The binder covered a largely helical surface near the N-terminus of an iron-sulfur cluster-binding protein from Staphylococcus, where nonpolar side chains lay among charged ones and loops flanked the helices.

Target sequence: MAKKPIQRNAIIALAHFKEEDAIPDLKEVAENDPRPLIRATAFWAIGQIQGDLAKPYIMAHYENEDEEVQIEMLKGLEMRRDG

Starting design, a 94-residue minibinder: SDEMEELIEELEELKEEVKDDKDQKDALEKFIKQAKKVAKSGKKKDKEKLDKFFDKLIEKLGKKPKLAKIALRFLKIANKLVAANDEKVAAANS

Co-folded model of the target and the binder:
Amino acid sequence: MAKKPIQRNAIIALAHFKEEDAIPDLKEVAENDPRPLIRATAFWAIGQIQGDLAKPYIMAHYENEDEEVQIEMLKGLEMRRDG
Amino acid sequence: SDEMEELIEELEELKEEVKDDKDQKDALEKFIKQAKKVAKSGKKKDKEKLDKFFDKLIEKLGKKPKLAKIALRFLKIANKLVAANDEKVAAANS
């Protein structure tokens, strides 16, 4: 029943397109949004877009995040099966 | 508002790429109209409608290269709309 926040659909689309130009804006969301769901989606998308190149950035923020965000941070770094 | 103006410019340019497909053109025009409405009203209901039209836009336009930049601008606008609401709440508390 709960509706997803409006930013989440945009973030998911950017991850699917692998849009490198989105990385600065995704970092702003990942670092500053007060909602764990939205931060998690942004960290996931950064990992999906940059792959292993995102690992230093994501791990630098990892220990300071909520557990639910940490789960998605790690999922974002995993290689996708349909590749 | 500057981000909204840029979004509208990108969307208007995209019209040429979809002019031969009525479904794509219709989805684009509905999204543009709703984006302008959200810019004026700021209401939660209007923002939810914009999100639904965005989903339809992605569904109809698919993998067009320009869609990635539109999604980026949409994210920037969504971030600013959230910031504007926080400012109004803070002002109401003072």
């Amino acid at each position: 029943m709960a509706k997803k926040p409006i930013q989440r659909n945009a973030i998911i689309a950017l991850a699917h397109f692998k849009e490198e130009d989105a990385i600065p804006d995704l970092k702003e969301v990942a670092e500053n949004d007060p909602r764990p769901l939205i931060r998690a989606t942004a960290f996931w998308a950064i990992g999906q877009i940059q792959g292993d190149l995102a690992k230093p950035y994501i791990m630098a923020h990892y220990e300071n995040e909520d557990e639910e965000v940490q789960i998605e941070m790690l999922k974002g770094l995993e290689m996708r099966r349909d590749g | 508002s500057d981000e909204m103006e840029e979004l509208i410019e990108e969307l208007e340019e995209l019209k040429e790429e979809v002019k031969d497909d009525k479904d794509q053109k219709d989805a684009l025009e509905k999204f543009i109209k709703q984006a302008k409405k959200v810019a004026k009203s700021g209401k939660k209901k209007d923002k939810e409608k914009l999100d639904k039209f965005f989903d339809k836009l992605i569904e109809k336009l698919g993998k067009k290269p320009k869609l990635a930049k539109i999604a980026l601008r949409f994210l920037k606008i969504a971030n600013k709309l959230v910031a504007a609401n926080d400012e109004k709440v803070a002002a109401a508390n003072s």

All structures and outcomes were computed, so statements about binding describe predicted interface quality and were never checked by experiment. Each design was made from the best one so far, the incumbent, and compared with it. Mutations always refer to the binder. The starting design had no reliable pose on the target.

The first design combined L72->W and L75->M in helix 4 and was inferior by the score. Both mutations kept the positions nonpolar, but neither this design nor its parent docked convincingly, so no contact could explain the difference.

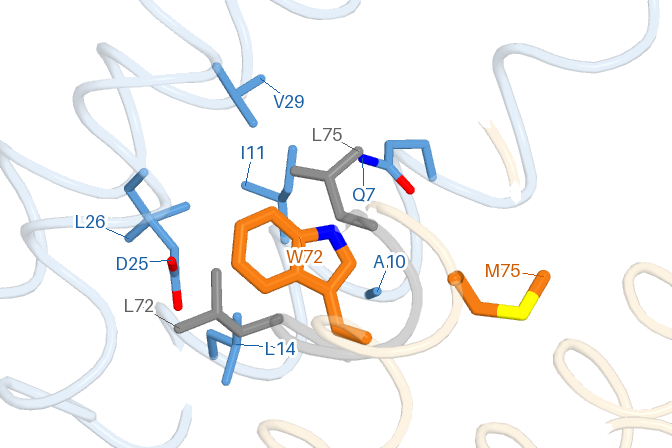
L72->W and L75->M near target Q7, A10, I11, L14 and D25, with the old binder overlaid on the new pose, old side chains in gray, new ones in orange and target residues in blue. Dashes in these pictures mark polar contacts in a single prediction; the text follows the consensus of the predictions, so the two can differ.

E48->D and F54->L in helix 3, with V82->I in helix 4, were predicted to be damaging. These conservative exchanges left the placement of the binder unresolved, and the starting design remained the incumbent.

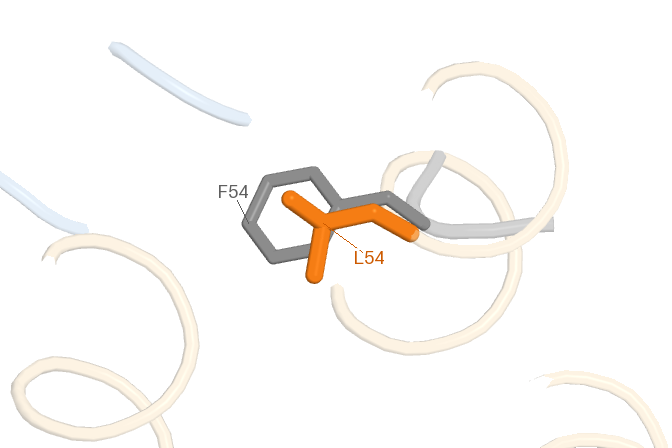
F54->L, with the old binder overlaid on the new pose and no target residue close enough to draw.

A design carrying K47->A in helix 3 and N85->Y in helix 4 was predicted to bind more tightly and became the incumbent. A credible pose emerged, in which A47 grazed target I6 and Y85 lay against target K4. Removing a positive charge near the target's lysine-rich N-terminus may have helped, as may adding a ring to meet a lysine's aliphatic stem, but the two were not tested separately.

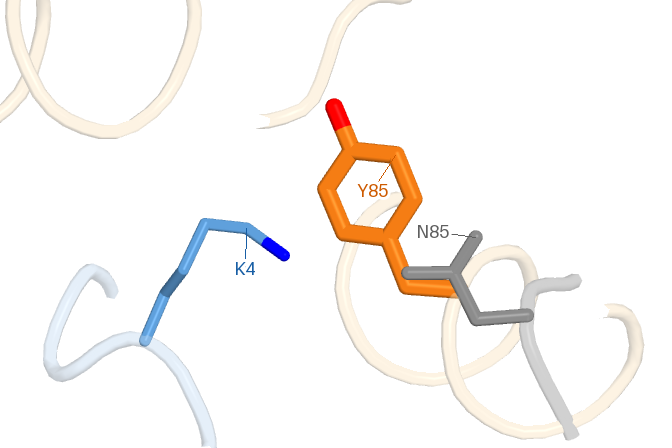
N85->Y beside target K4.

L67->H, L81->F and Y85->L, all in helix 4, were together predicted to be severely damaging. In the incumbent, L67 had rested on target F17, L81 had skimmed target I6 and Y85 had met target K4. The new design had no dependable pose. A more polar histidine could be a poor partner for phenylalanine, although any of the three mutations might have been responsible.

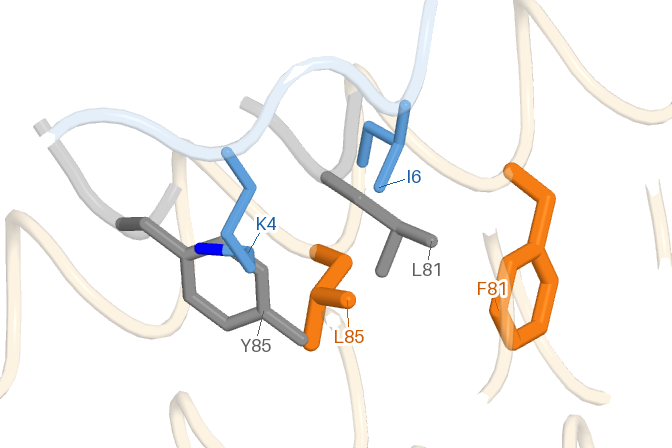
Y85->L and L81->F near target K4 and I6, overlaid on the earlier pose.

With K44->M and D51->L in helix 3 and K63->R in a loop, the binder was predicted to bind more weakly. K44 had contacted target K4, K63 had contacted target F17, and D51 had lain against target I6 while hydrogen bonding to target N9. Leucine could not supply that side-chain bond, one possible reason why the pose became uncertain.

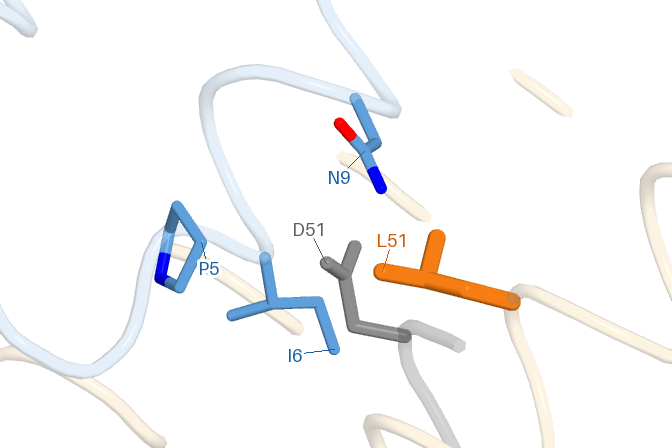
D51->L near target P5, I6 and N9.

D86->E in helix 4 was predicted to be tolerated, with no clear gain. The aspartate had made no consistent target contact, and the longer glutamate just reached target P34. Elsewhere, binder K76 lost its salt bridge to target D25, and Y85 left target K4. The incumbent was retained.

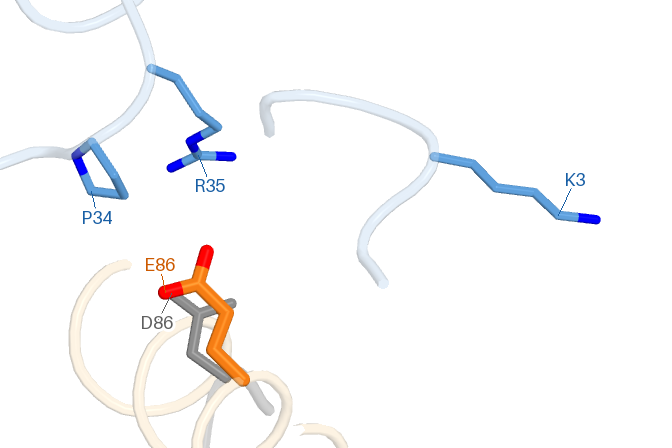
D86->E near target K3, P34 and R35.

The combination of I58->V in helix 3 with V82->K and Y85->F in helix 4 was inferior by the score and could not be placed reliably. I58 had covered target A13 and F17, and V82 had covered target I6 and Q7. Shortening the former or putting a positive charge on the latter may have weakened packing, while Y85, the partner of target K4, also lost its hydroxyl.

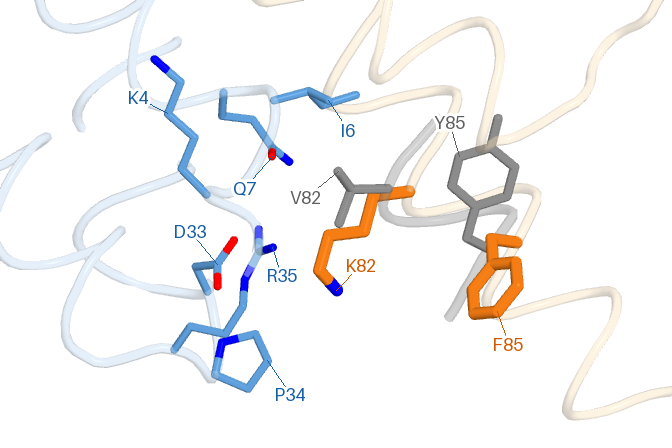
V82->K and Y85->F near target K4, I6, Q7 and R35.

A68->W in helix 4 was predicted to bind far more weakly. The alanine had fitted against target F17 and E19, and with tryptophan no trustworthy pose remained. This single mutation suggested that the helix approached the target too closely here to accommodate an indole ring.

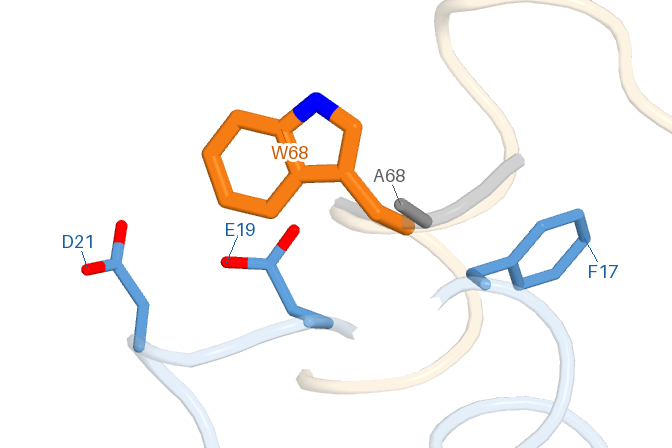
A68->W near target F17, E19 and D21, overlaid on the earlier pose.

D51->N in helix 3 left the score essentially unchanged. Asparagine preserved the packing against target I6 and N9 and the hydrogen bond to N9, and added a bond to the backbone of target P5. However, binder I58 and K63 lost target F17, and the salt bridge from binder K76 to target D25 disappeared. Hydrogen bonding thus seemed to matter more than charge at position 51. The mutation was not carried forward.

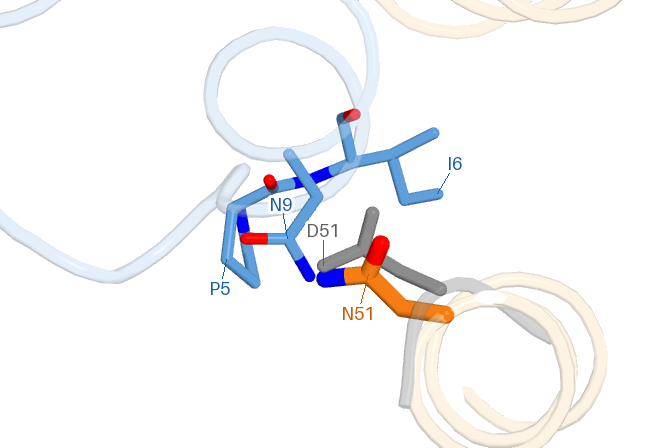
D51->N beside target P5, I6 and N9.

A78->V in helix 4 was predicted to be damaging. Alanine had nestled against target I6 and Q7, whereas the valine design lacked a convincing pose. Two extra methyl groups on a branched side chain probably crowded this close contact.

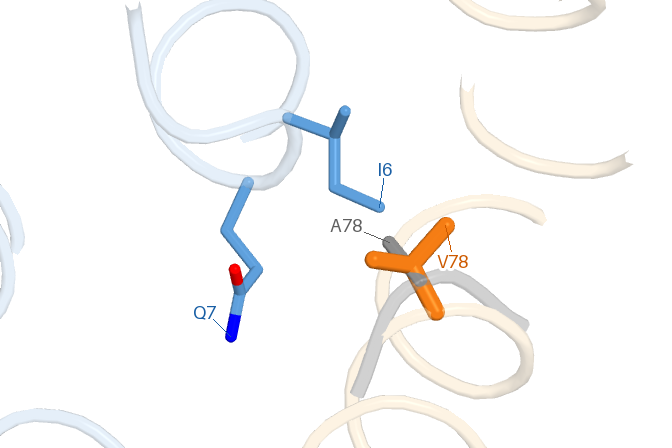
A78->V beside target I6 and Q7.

F54->V in helix 3, together with L72->W and L75->I in helix 4, was markedly inferior by the score, and the pose dissolved. F54 had spanned target N9, A10 and A13, L72 had met target D21 and A22, and L75 had sat among target Q7, A10, I11, L14 and L26. Shrinking, enlarging and reshaping these side chains at once plausibly spoiled the central fit, though their separate effects were unknown.

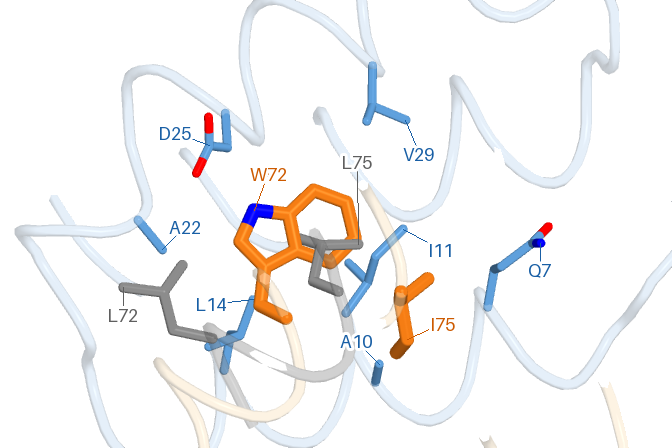
L72->W and L75->I near target Q7, A10, I11, L14, A22 and D25.

Much weaker binding was predicted for L67->M with N79->D, both in helix 4. L67 had leaned on target F17 and N79 had hydrogen bonded to target Q7, but the new design had no secure placement. Aspartate lacks the amide's donor group and would bring a negative charge near target D25, which may have contributed.

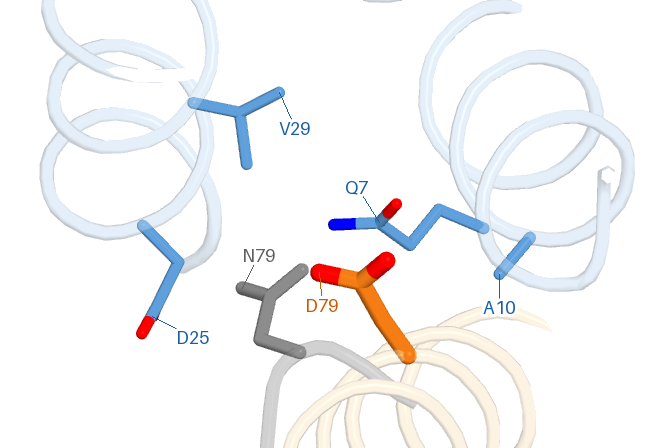
N79->D near target Q7, A10, D25 and V29, overlaid on the earlier pose.

V82->Q in helix 4 was predicted to be tolerated but did not displace the incumbent. Glutamine contacted target I6 and Q7 as valine had, although binder Y85 no longer met target K4. The position evidently did not require a wholly nonpolar side chain.

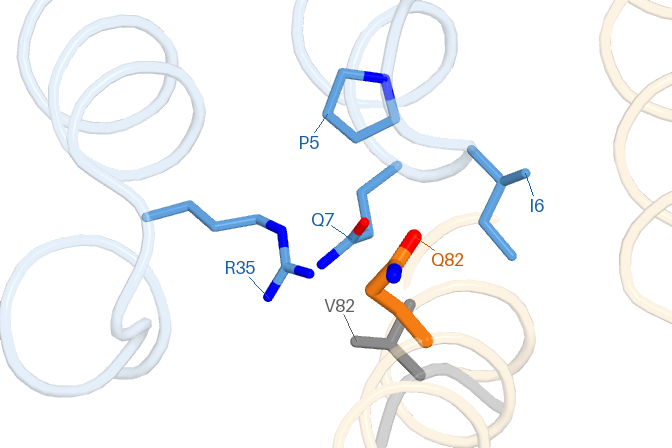
V82->Q near target P5, I6, Q7 and R35.

The design with E48->A and D55->Y in helix 3 and K64->L in a loop was predicted to bind more weakly and gave no reliable pose. E48 had brushed target K4 and I6, D55 had contacted target N9, and K64 had grazed target F17. Losing two acids facing the basic N-terminal region of the target was a possible cost, but the contacts did not single out a cause.

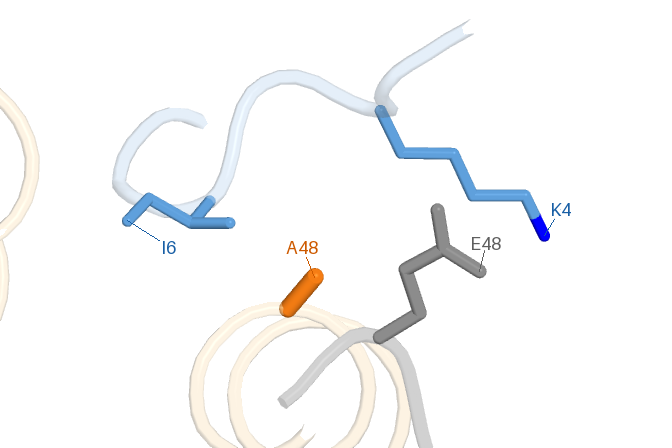
E48->A near target K4 and I6.

A68->K, Y85->I and D86->E in helix 4 were predicted to be highly damaging. The pose that had held A68 against target F17 and E19, and Y85 against target K4, was no longer supported. Since D86->E had been tolerated alone, suspicion fell on the other two. Lysine, like tryptophan, may have been too large for position 68.

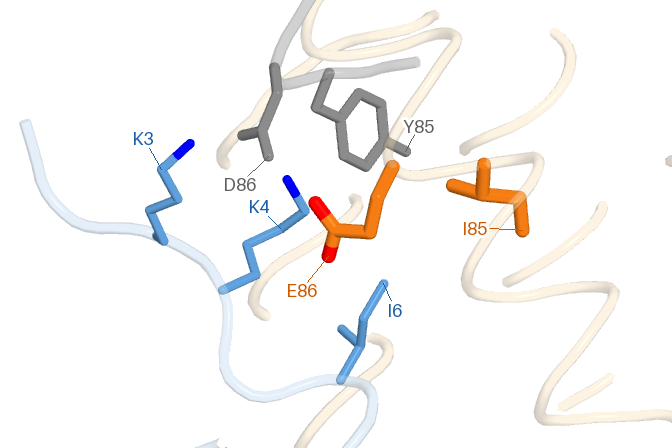
D86->E and Y85->I near target K3, K4 and I6, overlaid on the earlier pose.

D55->E in helix 3, with D86->E and E87->A in helix 4, was predicted to be advantageous, and this design became the incumbent. E55 kept the contact with target N9, E86 lightly touched target P34, and position 87 had no regular target partner before or after. Binder Y85 shifted from target K4 to I6, while V82 lost target Q7. The contacts did not clearly explain the gain. Glutamate favors helices more than aspartate does, which may have helped, although D86->E alone had been neutral.

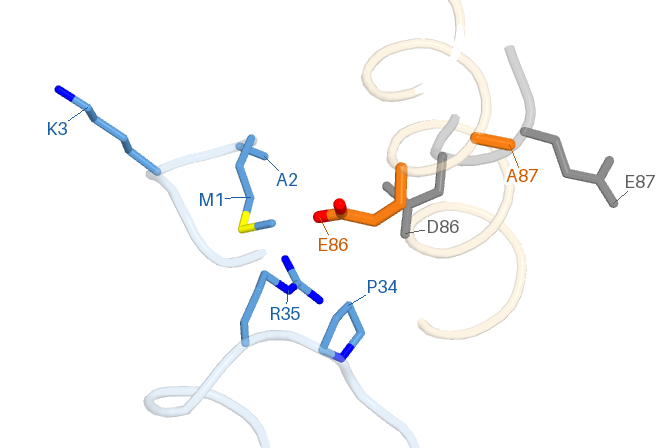
D86->E and E87->A near target M1, A2, K3, P34 and R35.

I77->A in helix 4 was far superior by the score and was carried forward. Neither side chain made a persistent target contact. Instead, binder E48 gained hydrogen bonds to the backbone of target K3 and K4 and settled against target I6, while binder K63 lost target F17. The effect was presumably indirect, with the smaller residue perhaps letting the binder's helices adjust against each other.

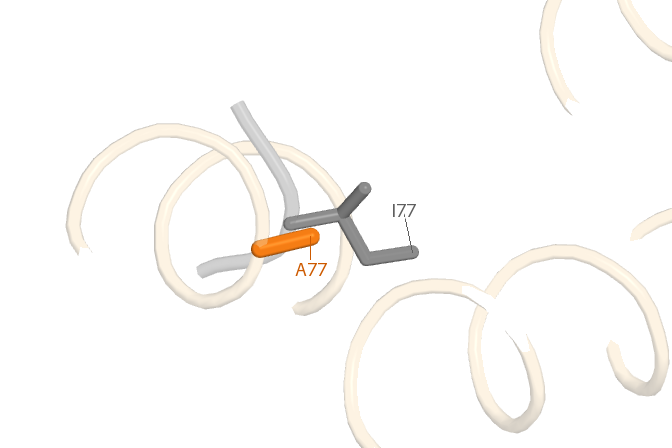
I77->A, with no target residue close enough to draw.

This design was the best overall. It carried K47->A, D55->E, I77->A, N85->Y, D86->E and E87->A, had a confidently modelled interface, and was predicted to bind far more tightly than the starting design.

Final sequence: SDEMEELIEELEELKEEVKDDKDQKDALEKFIKQAKKVAKSGKKKDAEKLDKFFEKLIEKLGKKPKLAKIALRFLKAANKLVAAYEAKVAAANS

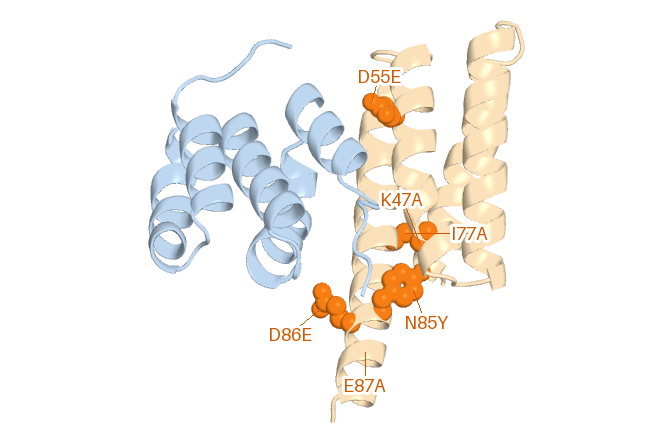
The whole final complex, with the target in pale blue, the binder in pale orange and side chains that differ from the start as orange spheres.

Taken together, the predictions favored a nonpolar center built from binder helices 3 and 4. Binder L75 lay against target I11, L14 and L26, binder F54 and F74 against target A10, and binder I58 against target A13, while binder L67 and A68 covered target F17. Small side chains were preferred at binder positions 68 and 78, which faced the target closely, and at 77, which did not contact it.

Around this center, the models favored polar partners: aspartate or asparagine at binder position 51 for target N9, binder E48 for the backbone of target K3 and K4, and binder N79 for target Q7 and the backbone of D25. Binder K76 formed a salt bridge with target D25, although designs without it had held their ground. Binder A47 and Y85 flanked target I6, and position 82 accepted either valine or glutamine. The predictions argued most directly against added bulk at 68 and 78. Less certainly, because those mutations came in groups, they also argued against reshaping the nonpolar center or removing hydrogen-bonding groups at 48, 51 and 79.